User: The target is the bacterial pyrroloquinoline quinone biosynthesis peptide chaperone PqqD: MNNNVGLQRTDIVEIDPTFLFRWEEPQRAYVLLYPEGLVKLNSTAGEILAVVAQTVAVGDLLDNFIAKYNNPDIEDDILTFLEASNERGWVRIKR

The starting antibody Fv, numbered sequentially along each chain: VH: EVKLHQSGAELVNPGASVKISCKAPGYTFTNDKMEWVKQRPGHGLEWIGEIDLKKGKTNYNEKFKDKATFTADTSSNTAYMQLSSLTSDDSAVYYCAKSFEYYWGQGTTVTVSS VL: DIELTQSPSSMYASLGERVTITCKASQDIFNFLNWFQQKPGKSPKTLIYHADQLADGVPSRFSGSGSGQDYSLIISSLEFEDMGIYYCLQDVKRPYTFGGGTKLELK

Here is the predicted structure of the unmutated complex.
């Protein structure tokens, strides 16, 4: 049995409360704001975090984007981003 | 000034082990990862792996999982990498880096005698 | 593993010239792209992190751009001290991987 598990479809993800997620007009991008600065997000990262901001199950987030882009192949990219975001403390996981 | 200080050069016999230290300053950045990198002449840079200095969690590049072992001493803000069963392929400069967003150590040259 | 392809592998440039070095990722890396400078006999020095953020103490003639799979390091006006090897690195997905490097030499 492979116990090397990343995010599960039942995991709940949300933006960590130490960050403020918003569109930043001078940057022309979504950003994460924190006391020491900001993180500029590319358009795909911004779209993903806009859904995460609603506090959502990973499975529902994946289904949303697969349906929106009619492309099941984006699942790995989304999971990769969510895991990297969790590592940076941008996104927290509630199990 | 150098922000990460590594231990000095090592000349060692094949089959031996070596332990490289990397001392960080006493303040904390937003990312607590210490990264380890190998550079051989003509081979560019290779990521060996990382250790979270506060939690002790390690992640190894599969290529190095049987070669390198990471530890940390939080009281001295020092990370360590032990390289085991040394061969000539392990002769390289080894770097530590703070989360790749910040500073690199000065490097530690390991030479495995033939 | 995510492959990073740097171009060019080496180049000559004149003082004052605008220099562009590119790094192409095999998949979207979400701006988790860092640039380092390494001078002969020295350790790498962080220039840019998260694609376009200038590291502390780095001259403003350096900038980063790009998103998705395509990234660039730009030196707006080359100075003598800018000679060396430049590397990109992705830190989105383990194992973290470096580009092959770009050697920048004075013409």
């Amino acid at each position: 049995m492979n116990n090397n598990v990343g995010l599960q479809r039942t995991d709940i993800v949300e933006i960590d409360p130490t960050f403020l997620f918003r569109w930043e007009e001078p940057q022309r991008a979504y950003v994460l704001l924190y006391p020491e600065g900001l993180v500029k997000l590319n358009s795909t990262a911004g779209e993903i975090l806009a859904v995460v901001a609603q506090t959502v199950a990973v499975g529902d987030l994946l289904d949303n984007f697969i349906a929106k882009y009619n492309n099941p192949d984006i699942e790995d990219d989304i999971l990769t981003f969510l895991e990297a975001s969790n590592e940076r403390g941008w996104v927290r996981i509630k199990r | 000034e150098v922000k990460l200080h590594q231990s000095g050069a090592e000349l060692v016999n094949p089959g031996a082990s070596v332990k490289i230290s990397c001392k960080a300053p006493g303040y904390t950045f937003t990312n607590d990862k210490m990264e380890w990198v190998k550079q051989r002449p003509g081979h560019g840079l290779e990521w060996i792996g990382e250790i979270d200095l506060k939690k002790g969690k390690t992640n190894y590049n599969e290529k190095f999982k049987d070669k390198a072992t990471f530890t940390a001493d939080t009281s001295s803000n020092t990370a360590y990498m032990q390289l085991s069963s040394l061969t000539s392929d392990d002769s390289a400069v080894y770097y530590c880096a703070k989360s790749f967003e910040y500073y690199w150590g000065q490097g530690t040259t390991v030479t495995v005698s033939s | 593993d995510i492959e990073l392809t740097q171009s060019p592998s080496s180049m000559y440039a004149s003082l004052g010239e605008r220099v562009t070095i590119t790094c192409k990722a095999s998949q979207d890396i979400f701006n988790f792209l860092n640039w380092f400078q390494q001078k002969p006999g020295k350790s790498p020095k962080t220039l840019i992190y998260h694609a376009d953020q200038l590291a502390d103490g780095v001259p403003s003639r350096f900038s980063g751009s790009g998103s998705g799979q395509d990234y660039s390091l730009i030196i707006s006006s080359l100075e003598f001290e800018d000679m060396g090897i430049y590397y990109c690195l992705q830190d989105v997905k383990r194992p973290y991987t470096f580009g092959g490097g770009t050697k920048l030499e004075l013409k």

Reply: The structures and binding effects that follow may be plausible, but they are computed, not measured.

User: With heavy N59Q and light D52Y, is predicted binding stronger or weaker?

Reply: Stronger, as predicted, so this becomes the parent sequence. In CDR-L2, light D52 only grazes target K40, whereas tyrosine packs against it, plausibly because a ring suits lysine's long hydrocarbon stem. Light Q53 gains a hydrogen bond to the target's L38 backbone, while heavy K33 loses its salt bridge to target E87. Heavy 59 makes no steady contact either way, but neither substitution is tested alone.

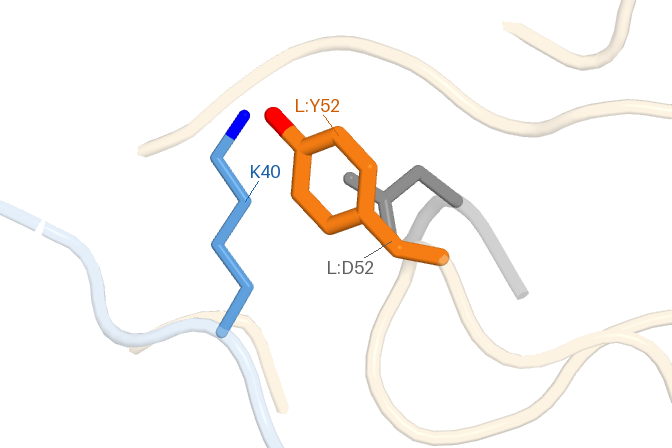
Light D52Y beside target K40, with the old side chain gray, the new one orange and the target blue. These views use one predicted model apiece and draw its polar contacts as dashes; a bond that most other predictions lack is treated as absent in the text.

User: Do heavy K57Y and heavy F100P leave the target bound more firmly in the model?

Reply: Yes, more firmly in the model, and both are carried forward. Neither old residue has a steady contact. Now heavy Y57 in CDR-H2 rests on target N3, and heavy P100 in CDR-H3 packs against target R88. Proline may also stiffen its loop.

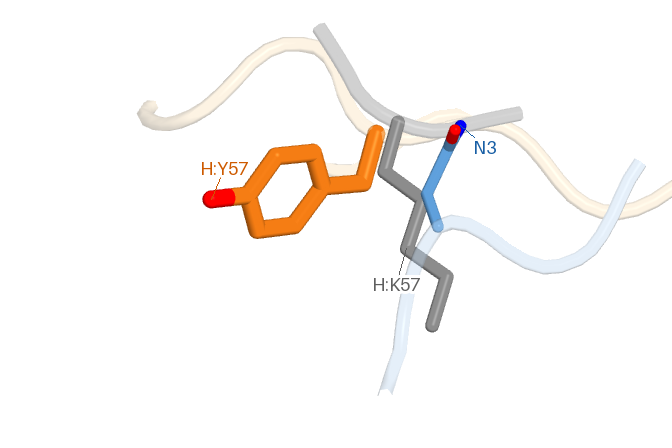
Heavy K57Y with target N3.

User: Suppose someone swaps in heavy T58F and light F30L. Is that a predicted upgrade?

Reply: No, a large predicted downgrade, with no reliable pose. Heavy T58 only brushes target M1, but light F30 in CDR-L1 covers the target's helical residues T44, A45, D77 and F81. Leucine may be unable to replace that broad ring, though the heavy substitution could contribute.

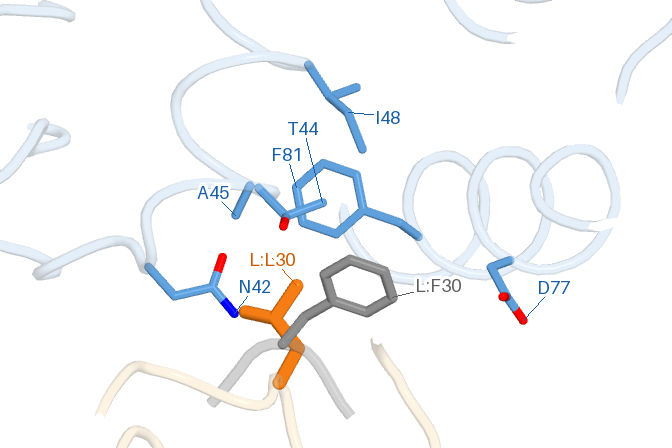
Light F30L among target N42, T44, A45, I48, D77 and F81.

User: Would a variant with heavy Y57F and light N31L be expected to outcompete the parent sequence?

Reply: No, it is expected to lose by a wide margin. Light N31 in CDR-L1 hydrogen-bonds to the target's K40 backbone. Leucine cannot, and instead leans on target L41 and N42. Light H50 picks up a bond to that backbone, but heavy 57 loses target N3 and heavy P100 loses target R88. The added packing apparently does not make up for the losses.

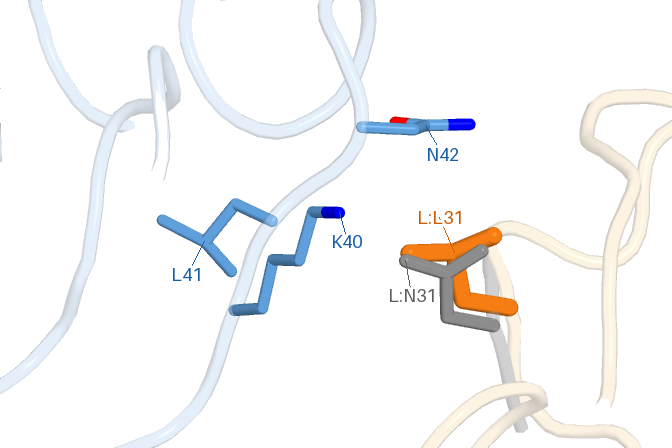
Light N31L with target K40, L41 and N42.

User: Say whether light Y52R with light D91S raises computed binding.

Reply: It doesn't; computed binding falls, and the pose changes. Light D91 in CDR-L3 holds target R88 through a salt bridge and a backbone hydrogen bond, while serine merely grazes target P35. Light R52 gives up the packing on target K40. Removing a charge partner and introducing a positive charge by a lysine could both hurt.

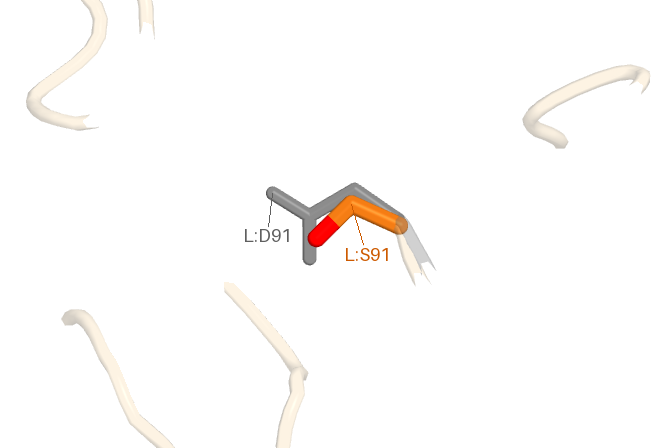
Light D91S, with the old binder laid onto the new pose and no target residue near enough to draw.

User: Do light F30S and light F32W strengthen the predicted hold on the target?

Reply: No, predicted binding gets much weaker, and the complex cannot be placed with confidence. Light F32 normally nestles against target F81, A84, R88 and W90, next to the patch light F30 covers. Serine removes one ring and tryptophan may crowd the other site, but their effects cannot be separated here.

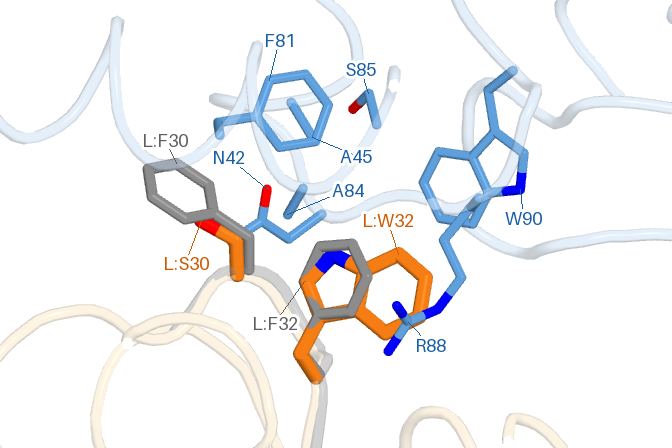
Light F30S and F32W laid onto the earlier pose, with target N42, A45, F81, A84, R88 and W90.

User: Which word fits the modelled binding of light N31H with light Y52F, stronger or weaker?

Reply: Much weaker in the model, without a dependable pose. Both original residues engage target K40, light N31 by its backbone and light Y52 by packing. Histidine may not reproduce asparagine's hydrogen-bond geometry, and phenylalanine lacks tyrosine's hydroxyl. Either could matter.

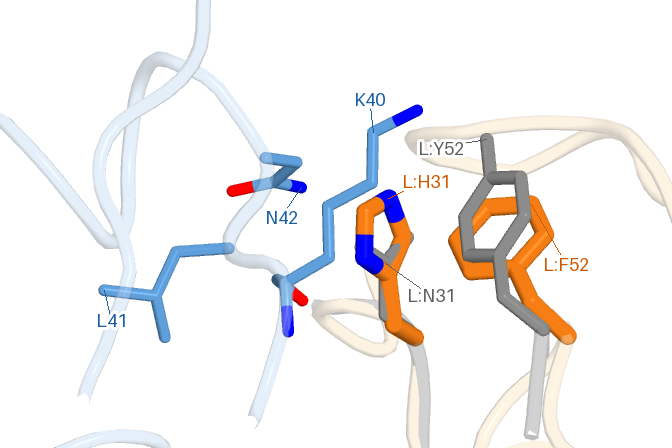
Light N31H and Y52F with target K40, L41 and N42.

User: I'm curious whether heavy Y57F alone gives a firmer predicted grip.

Reply: No, the predicted grip is about as firm, and the parent sequence stays. The packing on target N3 disappears, so that contact seems dispensable. This also points to light N31L as the likelier cause of the drop when the two are paired.

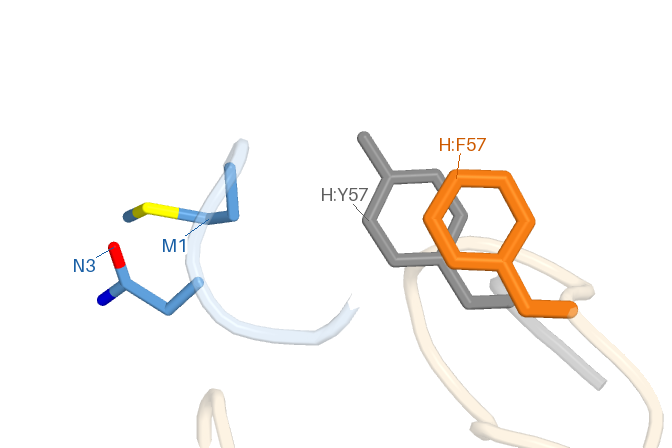
Heavy Y57F near target M1 and N3.

User: Would swapping in light Y96W be an upgrade for computed binding?

Reply: Yes, a computed upgrade, and it joins the parent sequence. Light Y96 in CDR-L3 only brushes target E87, and tryptophan makes no steady target contact. However, heavy E50 no longer sits close to E87. The gain may therefore be indirect, with the larger ring easing repulsion between two negative charges.

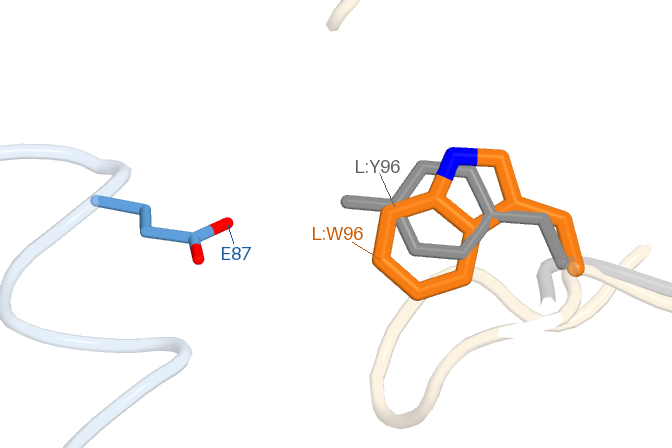
Light Y96W near target E87.

User: Is the light R94K variant predicted to outcompete this parent sequence?

Reply: No, it is predicted to lose heavily. Both residues form a salt bridge from CDR-L3 to target E87, but with lysine, heavy E50 is again close to that glutamate. Arginine's broad, flat charged group may organize this acidic spot better, although the contacts only partly explain so large a drop.

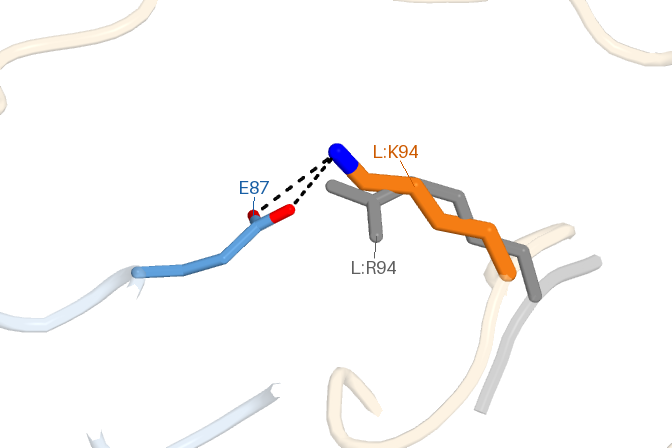
Light R94K with target E87.

User: Tell me whether heavy T58S with light F30S raises predicted binding.

Reply: It doesn't; predicted binding falls sharply, and no trustworthy pose emerges. Heavy T58 only skims target N2, whereas serine at light 30 is too small to cover target T44, A45, D77 and F81. The missing ring is the likelier cause.

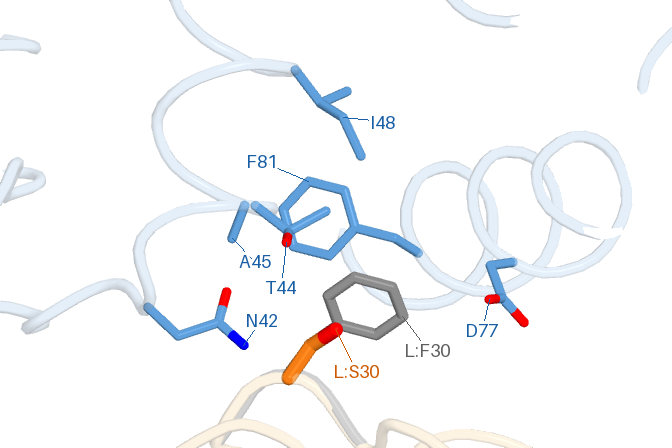
Light F30S laid onto the earlier pose, with target N42, T44, A45, I48, D77 and F81.

User: Do heavy Y57R and light V92A strengthen the modelled hold?

Reply: No, modelled binding gets far weaker. Heavy 57 has no steady contact in either this parent sequence or the variant, and light 92 in CDR-L3 grazes target T80 and A84 in both. Light H50 loses its packing on target V39. Valine might help support the light-chain loops, but the contacts do not settle the cause.

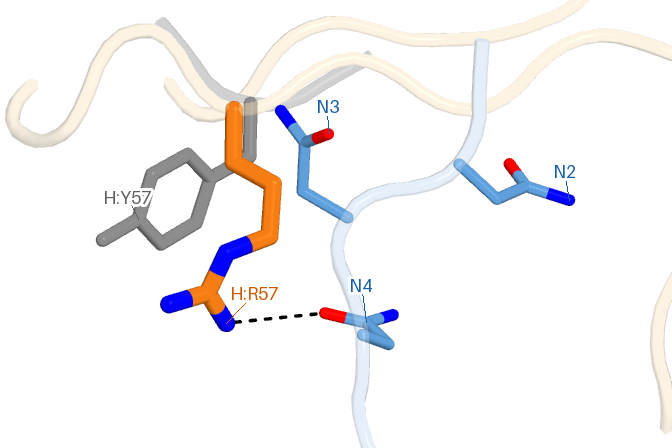
Heavy Y57R near target N2, N3 and N4.

User: Is predicted binding stronger or weaker with light Y52I?

Reply: Far weaker, by prediction. Isoleucine still packs on target K40, so contact alone is apparently not enough. Tyrosine's flat ring and polar tip may suit lysine better than a short, branched side chain does.

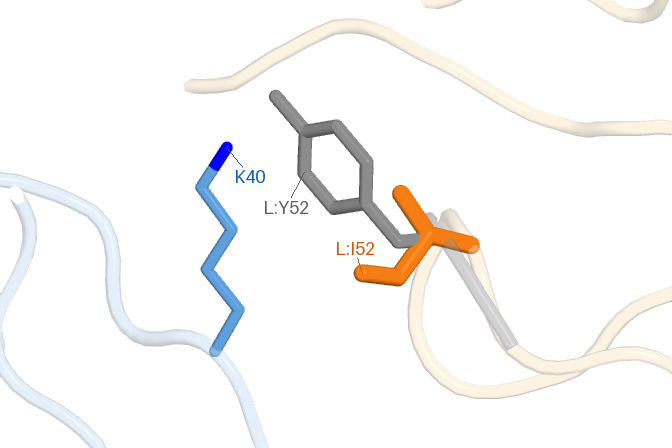
Light Y52I with target K40.

User: Do light F30L and light N31D leave the target held more firmly in the model?

Reply: No, much less firmly in the model, which finds no convincing pose. The ring over the target's helices is gone. Aspartate also lacks asparagine's side-chain hydrogen-bond donor, which may be what the target's K40 backbone needs. Both are plausible causes.

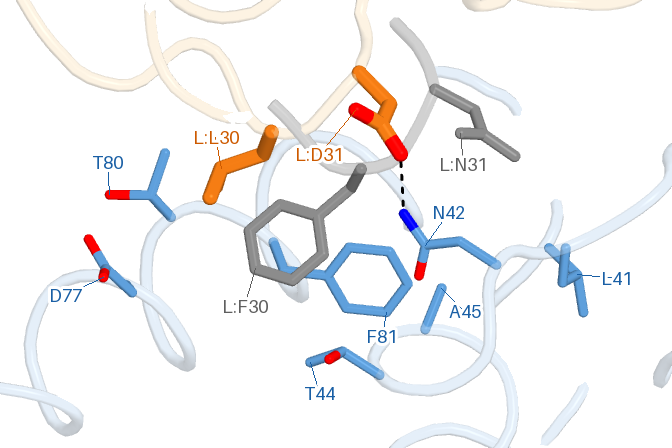
Light F30L and N31D with target L41, N42, T44, A45, D77, T80 and F81.

User: Suppose light R94Y goes in. Is that an expected upgrade?

Reply: No, a steep expected downgrade, and the pose becomes uncertain. Tyrosine cannot form the salt bridge to target E87. Together with the lysine result, this suggests that both arginine's charge and its shape matter.

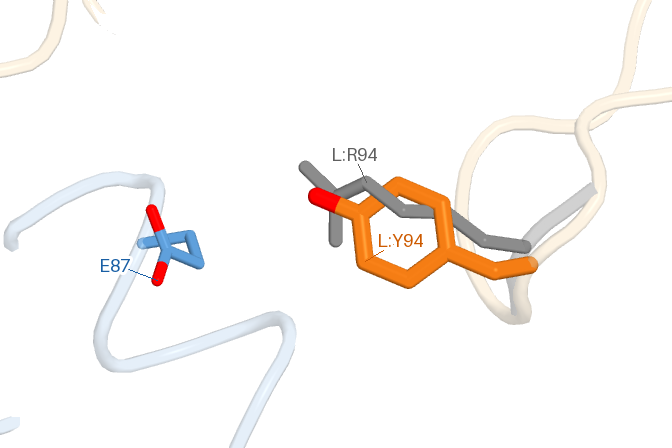
Light R94Y with target E87.

User: Which design comes out best overall?

Reply: The one carrying heavy K57Y, N59Q and F100P with light D52Y and Y96W. It has a confidently modelled interface and is predicted to bind far better than the start: VH: EVKLHQSGAELVNPGASVKISCKAPGYTFTNDKMEWVKQRPGHGLEWIGEIDLKKGYTQYNEKFKDKATFTADTSSNTAYMQLSSLTSDDSAVYYCAKSPEYYWGQGTTVTVSS VL: DIELTQSPSSMYASLGERVTITCKASQDIFNFLNWFQQKPGKSPKTLIYHAYQLADGVPSRFSGSGSGQDYSLIISSLEFEDMGIYYCLQDVKRPWTFGGGTKLELK

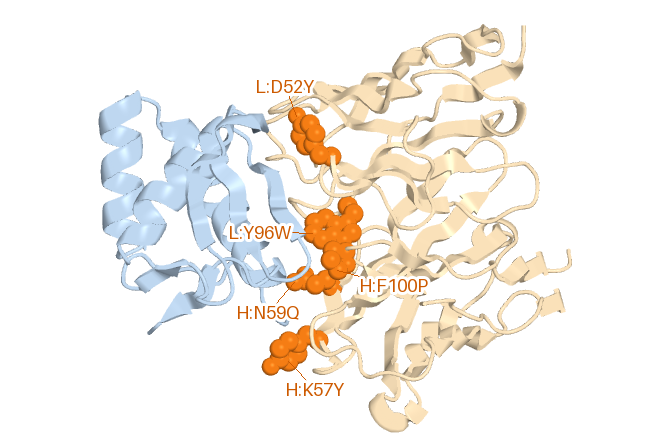
The whole final complex, with the target pale blue, the binder pale orange and side chains that differ from the start as orange spheres.

User: What does this target want from a binder?

Reply: The predictions favor an interface carried mainly by the light chain. Phenylalanines at light 30 and 32 cover the surface around target F81 and W90. Along the target's strand, light N31 and Q53 hydrogen-bond to the backbone, light H50 packs on V39 and light Y52 packs on K40. Light D28 hydrogen-bonds to target N42.

They also favor matched charges, with light D91 against target R88, light K93 against target D76 and arginine specifically at light 94 against target E87. Heavy P100 adds packing on R88, and light W96 seems to help keep heavy E50 away from E87.

The predictions argue against isoleucine at light 52, lysine or tyrosine at light 94, and probably an acidic side chain close to target E87. Shrinking light F30 or replacing light N31 or D91 also looks risky, though those substitutions appear only in pairs.